Interviewer: The target is an LpdD-like chaperone-like domain-containing protein.

Its sequence is: MSSEFCFACTVLGAPLTARLQPLDGGMRAEIYGGTRPHIGAVSIAGPDGKVSTTQFPAHRDGVVSARWAGALAAAGYRPAVVLAGIHYDHLDRAGIDQVVQATEHLLHQALEALAATS

The starting nanobody is: QVQLQESGGGLVQAGGSLRLSCAASGSTSSILTMGWYRQAPGKEREFVATIFRGGRTNYADSVKGRFTISRDNAKNTVYLQMNSLKPEDTAVYYCAVLLGDGEDELSFKLYWGQGTQVTVSS

Predicted complex (target, then binder):
Amino acid sequence: MSSEFCFACTVLGAPLTARLQPLDGGMRAEIYGGTRPHIGAVSIAGPDGKVSTTQFPAHRDGVVSARWAGALAAAGYRPAVVLAGIHYDHLDRAGIDQVVQATEHLLHQALEALAATS
Amino acid sequence: QVQLQESGGGLVQAGGSLRLSCAASGSTSSILTMGWYRQAPGKEREFVATIFRGGRTNYADSVKGRFTISRDNAKNTVYLQMNSLKPEDTAVYYCAVLLGDGEDELSFKLYWGQGTQVTVSS
Repeated sequence: MSSEFCFACTVLGAPLTARLQPLDGGMRAEIYGGTRPHIGAVSIAGPDGKVSTTQFPAHRDGVVSARWAGALAAAGYRPAVVLAGIHYDHLDRAGIDQVVQATEHLLHQALEALAATS
Repeated sequence: QVQLQESGGGLVQAGGSLRLSCAASGSTSSILTMGWYRQAPGKEREFVATIFRGGRTNYADSVKGRFTISRDNAKNTVYLQMNSLKPEDTAVYYCAVLLGDGEDELSFKLYWGQGTQVTVSS
């Protein structure tokens, strides 16, 4: 079981990293970064594809983890478990949008890599 | 944008086999996965199987070992070979595709066919 996928980019001067490992029809994934990477939320898409999220106090990473869990489930990964922990200080709206766009780009890269390899 | 045409449904006795087909047409270059879902009367639509463009597959636990998904990329067609059918496999089967779109548009939306009825009698 060594088919781990890793993707990274730089957004707003800090790294953003995603790691994905298929596990017998399921998926374990992590997305973390910014100036203080952490564990802020976990989202789980269950066998029915429905997403539940547990978000730790003072964190908003659940939007990203839930989005990723839903997309991985749509691709057929059940269960899909996604940890997210992205932190930047004092983002304005444009900064938030850039981070969200970067997470979407990484998700696209991950799904394309899964599609390109057997 | 993408049109899906299912075929191959019908009535079969328990223990029998059926093969479903789904052909995709239109804007097919951005398809990441093709797959099958099913919906029995009074139940929610449930995942059955998917296949990635490169051949990776995922199956629901309830069908693993009995159903096989495959695809012909040249024809943009996905197949579901259903063996050892049980009455609980009775449902409308829907073809589904996941579009990733090109690098300029990130959507990851499922698009659905009209469905084909599979009925397994005891």

Designer: Every structure and every change in binding here is a computer prediction, with nothing measured in the lab.

Interviewer: The first trial is F52L, in the binder's CDR2, numbering each chain sequentially. Does it gain or lose affinity relative to the parent, our best design so far?

Designer: It loses a great deal of predicted affinity. Phe52 rests against the target's Ala75, Tyr77, Leu114 and Ala115, and with leucine the binder cannot be placed reliably. Leucine is hydrophobic too, but may not cover this patch as the broad ring does.

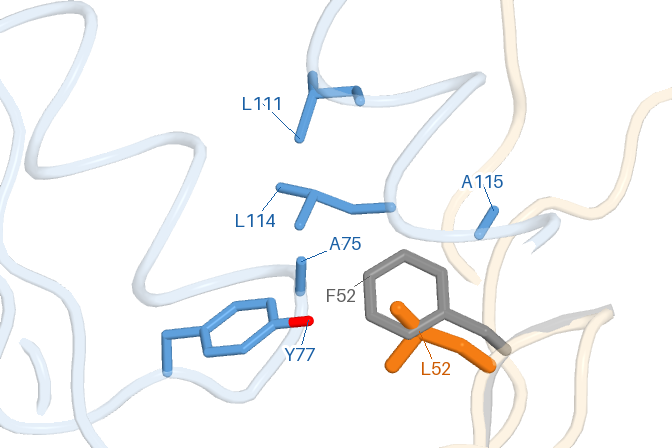
F52L, with the old side chain in gray, the new one in orange, and target residues Ala75, Tyr77, Leu111, Leu114 and Ala115 in blue. The close-ups each come from a single predicted structure, whose polar contacts are dashed; some don't hold up in repeat predictions, and the text doesn't count them.

Interviewer: Would swapping the parent for L98G, in CDR3, improve our hit?

Designer: No, it is a large predicted setback. Leu98 lies against the target's helical Ala74 and Ala75, while the glycine variant has no dependable binding geometry. Removing the side chain probably uncovers those methyl groups and loosens the loop.

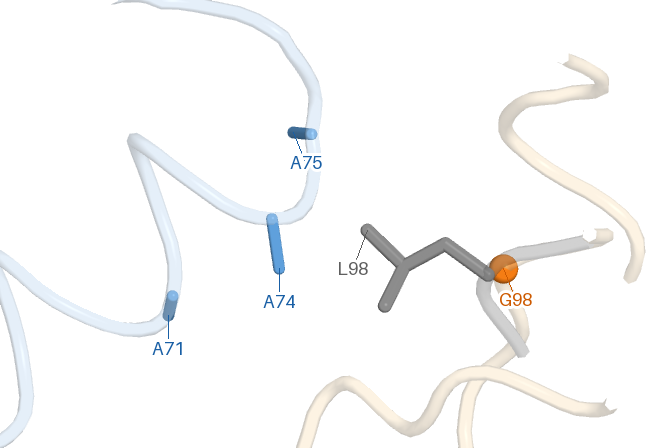
L98G beside target residues Ala71, Ala74 and Ala75.

Interviewer: Where does D101E, also in CDR3, land relative to the parent?

Designer: Far below it in the predictions. The backbone of Asp101 hydrogen-bonds to the target's His108, whereas Glu101 makes no lasting contact. The charge is unchanged, so the longer side chain may be altering the loop's shape.

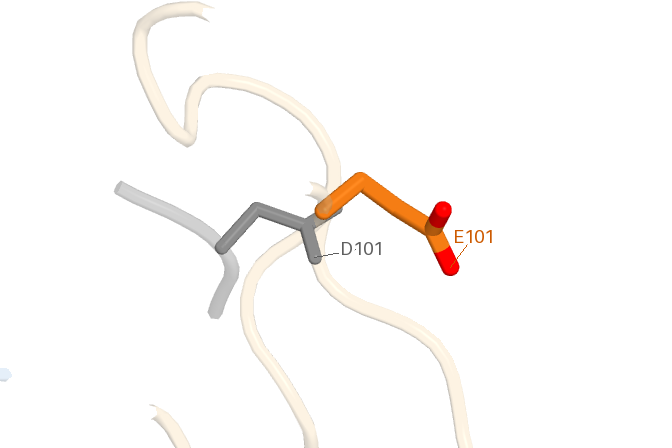
D101E, with no target residue close enough to be drawn.

Interviewer: Does F52M gain or lose affinity?

Designer: It is predicted to lose heavily. The ring's contacts around the target's Tyr77 and Leu114 give way to an uncertain complex. Methionine is nonpolar and adaptable, but that apparently cannot replace a flat, rigid surface.

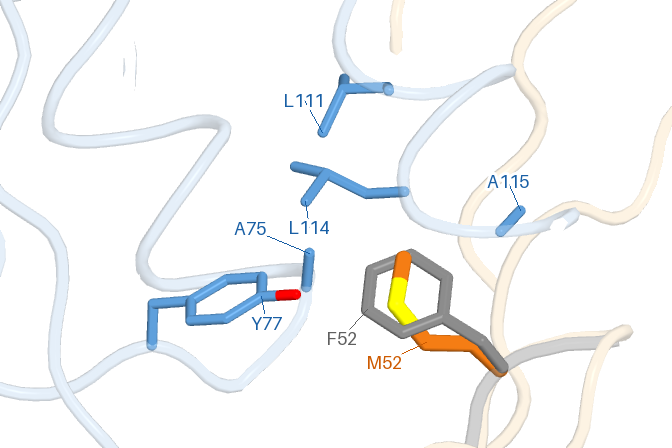
F52M among target residues Ala75, Tyr77, Leu111, Leu114 and Ala115.

Interviewer: Would L98R be an improvement on the parent?

Designer: No, the computed result is much worse, with no trustworthy placement of the binder. The target's Ala74 and Ala75, which leucine touches, offer no countercharge for arginine. Together with the glycine result, this suggests a need for nonpolar bulk.

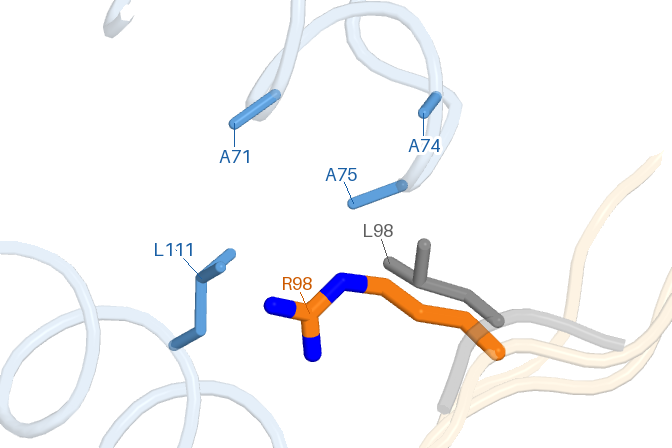
L98R laid onto the parent's pose, with target residues Ala71, Ala74, Ala75 and Leu111.

Interviewer: Where does R53K, in CDR2, land?

Designer: Far below the parent, as modelled. Arg53 forms a salt bridge with the target's Glu112 and leans on Ala115. Lysine keeps the charge, yet the binding geometry becomes unreliable, so arginine's reach or its flat guanidinium group may matter.

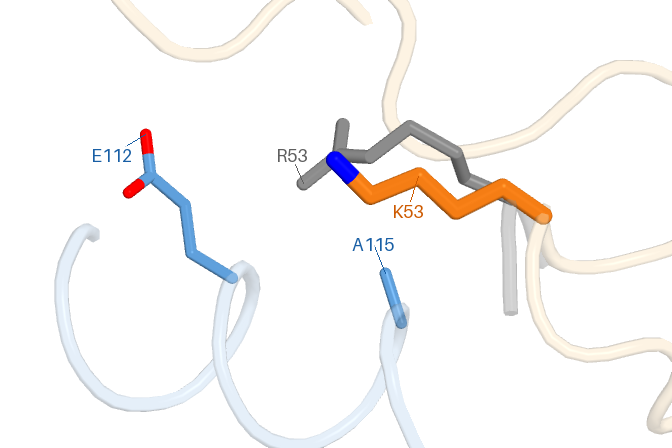
R53K near target residues Glu112 and Ala115.

Interviewer: Is affinity gained or lost with F52H?

Designer: Predicted affinity falls sharply, and no convincing complex emerges. Histidine retains a ring, but a smaller, more polar one, which probably suits the target's Ala75, Tyr77, Leu114 and Ala115 less well than phenylalanine.

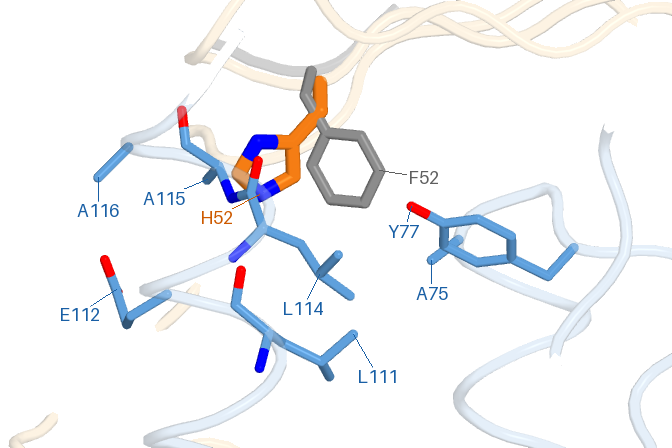
F52H laid onto the parent's pose, with target residues including Ala75, Tyr77, Leu114 and Ala115.

Interviewer: Would trading the parent for L106E, in CDR3, improve the design?

Designer: Yes, it is a predicted improvement, and it becomes the parent. Leu106 touches the target's Glu104 and His108, while Glu106 has no steady partner. Elsewhere, the binder's Gly100 backbone gains a hydrogen bond to target His108, its Ser107 bonds to target Arg67, and its Phe108 reaches target Ala71, though its Leu32 leaves target Leu111. Glutamate may favor solvent and let the loop settle differently.

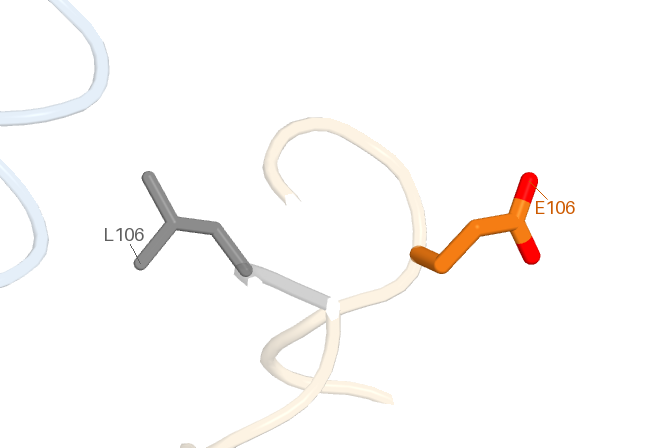
L106E, with the old binder laid onto the new pose and no target residue near enough to draw.

Interviewer: Where does G100Y, in the same loop, land against this parent?

Designer: Above it in the predictions, so it is carried forward with L106E. Glycine's backbone hydrogen bond to the target's His108 gives way to tyrosine lying against that residue, plausibly a favorable meeting of rings. Binder Leu32 also gains contact with target His108 and Leu111, and binder Thr50 with target Ala75. Meanwhile, the binder's Phe52 leaves Ala75, and its Arg56 loses some contact with target Thr117.

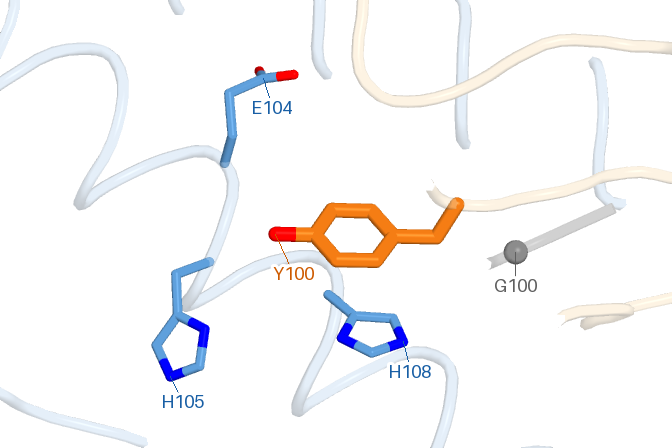
G100Y beside target residues Glu104, His105 and His108.

Interviewer: Does L110F, late in CDR3, gain or lose affinity?

Designer: It suffers a large predicted loss. Both side chains touch the target's Ala74, and binder Arg53 slips off target Ala115. The ring may be too bulky here, but the contacts hardly explain so large a drop.

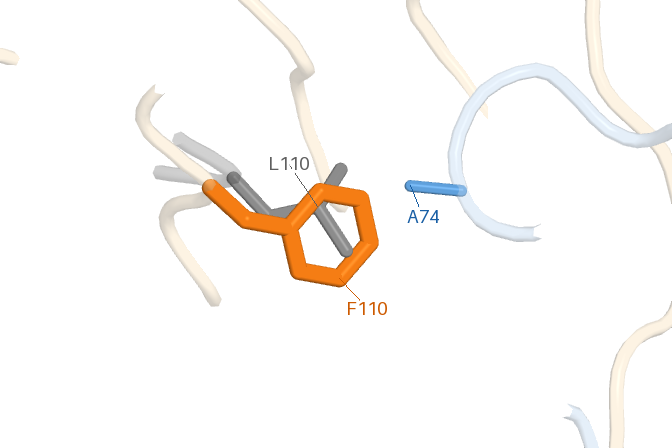
L110F next to target residue Ala74.

Interviewer: Would adopting F52Q improve our hit?

Designer: No, the modelled setback is large. In this parent, Phe52 meets the target's Tyr77, Leu111, Leu114 and Ala115. Glutamine hydrogen-bonds to the backbone of target Ala75 but gives up the leucines, and binder Leu32 loses target His108 and Leu111. New hydrogen bonds, here and elsewhere, apparently cannot repay the lost hydrophobic contact.

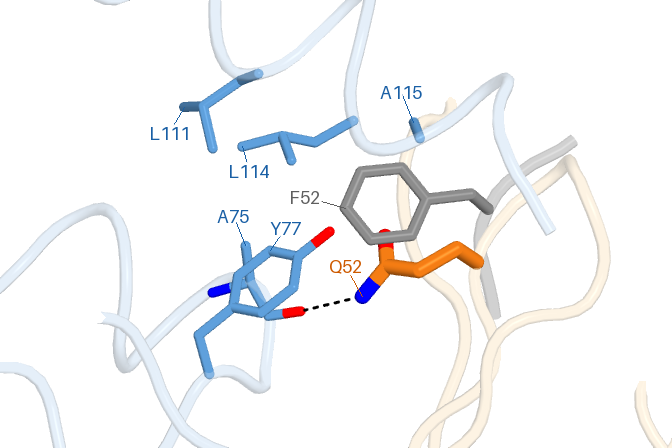
F52Q among target residues Ala75, Tyr77, Leu111, Leu114 and Ala115.

Interviewer: How does F108Y, in CDR3, rank against the parent?

Designer: Below it, by prediction. Phe108 nestles among the target's Ala71, Glu104, Leu107, His108 and Leu111. Tyrosine adds hydrogen bonding to His108 but loses Ala71 and Glu104. Accommodating the hydroxyl probably shifts the ring out of a snug fit.

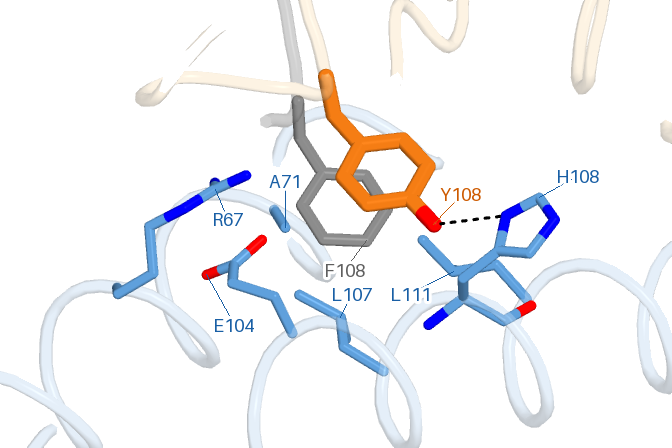
F108Y with target residues Arg67, Ala71, Glu104, Leu107, His108 and Leu111.

Interviewer: Does the Y100M mutation raise or lower affinity?

Designer: It lowers predicted affinity greatly. Methionine keeps tyrosine's contact with the target's His108 and adds Glu112, but binder Leu32 loses its hold on both. A flexible chain seems a poor substitute for the ring, even when it reaches a new partner.

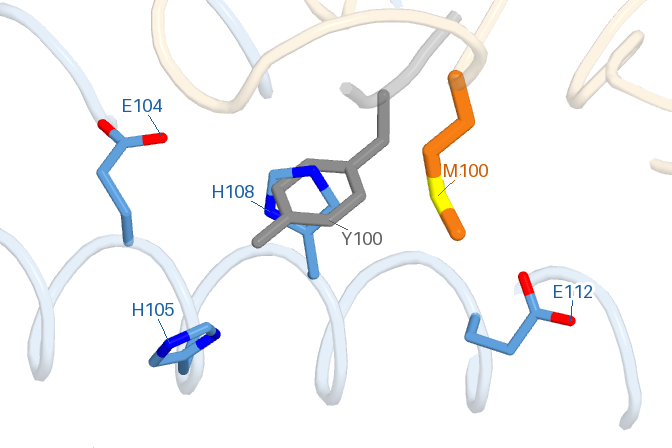
Y100M beside target residues Glu104, His105, His108 and Glu112.

Interviewer: Would switching to E105G, in CDR3, be an improvement?

Designer: No, it is a major computed setback. Glu105 only grazes the target's Arg67, and glycine merely brushes Arg67 and Glu104. However, the binder's Leu32, Phe52 and Phe108 lose target His108, Leu111 and Ala71, respectively. The effect may be indirect, through a more flexible loop.

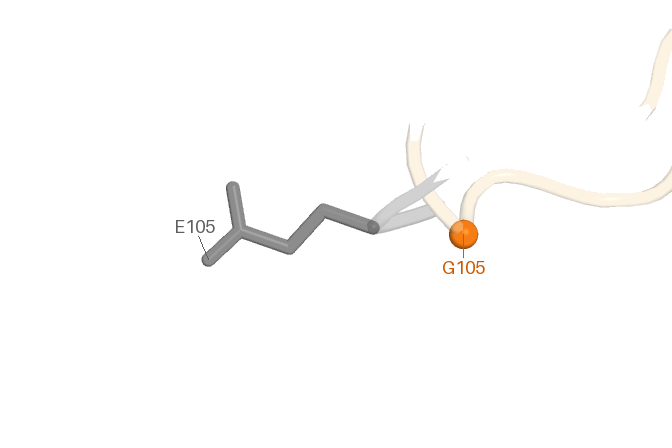
E105G, with no target residue within drawing distance.

Interviewer: Where does T33W, in CDR1, land?

Designer: Below the parent, as computed. Thr33 touches the target's Ala75, and tryptophan spreads over Ala74 as well. Binder Leu98 loses both alanines, so the large ring seems to displace a useful neighbor. A new hydrogen bond from binder Tyr37 to the Ala74 backbone does not appear to compensate.

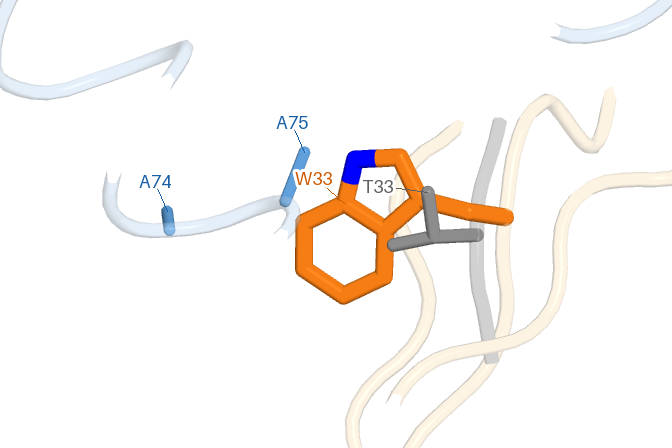
T33W next to target residues Ala74 and Ala75.

Interviewer: Does Y100R gain or lose affinity?

Designer: It is expected to lose a lot. Like tyrosine, arginine lies against the target's His108, and it adds a hydrogen bond. Yet binder Leu32 loses His108, binder Phe108 loses target Ala71, and binder Glu44 approaches the like-charged target Asp48. As with methionine, touching His108 seems insufficient without the aromatic ring.

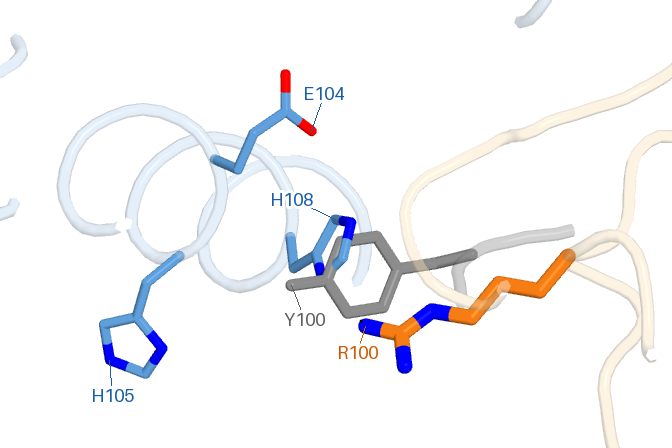
Y100R beside target residues Glu104, His105 and His108.

Interviewer: Would replacing the parent with G102A, in CDR3, improve things?

Designer: No, it is predicted to be a lateral change, and the parent stays. Either residue only skims the target's Gln101, so the added methyl group seems to matter little.

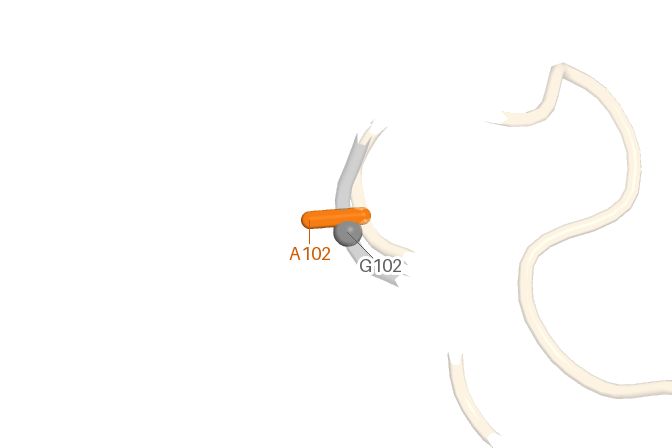
G102A, with no target residue close enough to show.

Interviewer: Where does L32R, in CDR1, land?

Designer: Far below the parent in the predictions. Leu32 sits against the target's His108, Leu111 and Glu112, and with arginine the binder has no credible placement. Although Glu112 offers an opposite charge, the spot probably needs compact, nonpolar contact.

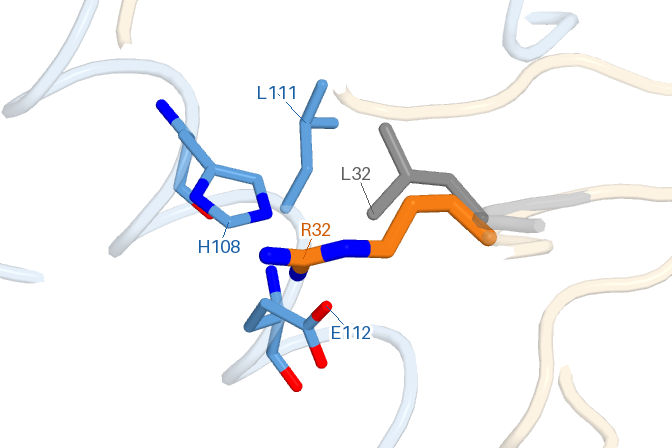
L32R laid onto the parent's pose, with target residues His108, Leu111 and Glu112.

Interviewer: Which design is best overall?

Designer: The one carrying L106E and G100Y. It is predicted to be far better than the start, with a confidently modelled interface.

Its sequence is: QVQLQESGGGLVQAGGSLRLSCAASGSTSSILTMGWYRQAPGKEREFVATIFRGGRTNYADSVKGRFTISRDNAKNTVYLQMNSLKPEDTAVYYCAVLLYDGEDEESFKLYWGQGTQVTVSS

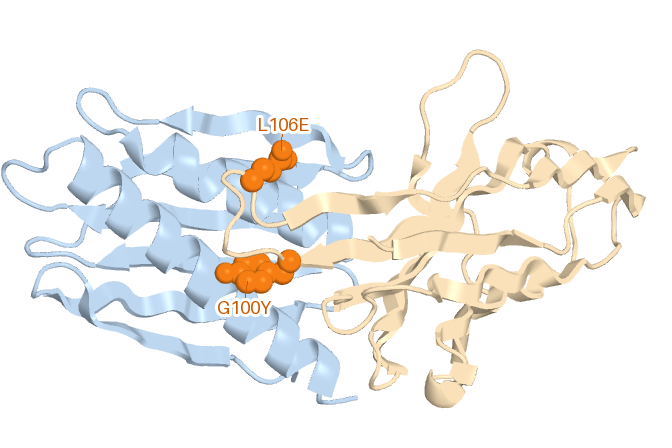
The whole final complex, with the target pale blue, the binder pale orange, and the L106E and G100Y side chains as orange spheres.

Interviewer: What does this target want from a binder?

Designer: The predictions favor well-fitted nonpolar and aromatic side chains against its helices and the loop around Tyr77. That means binder Phe52 on target Tyr77, Leu111, Leu114 and Ala115, and binder Phe108 between target Ala71 and the helix bearing Leu107. They also favor leucines at binder positions 32, 98 and 110, a small residue such as threonine at 33, tyrosine at 100 against target His108, and arginine at 53 paired with target Glu112.

Parts of CDR3 with little direct contact seem to matter too: the predictions prefer glutamate to leucine at 106, glutamate to glycine at 105, and, in the starting design, aspartate to glutamate at 101. They disfavor charge at the nonpolar contacts, bulk that crowds a neighbor, and hydrogen bonds gained at the cost of close hydrophobic fit.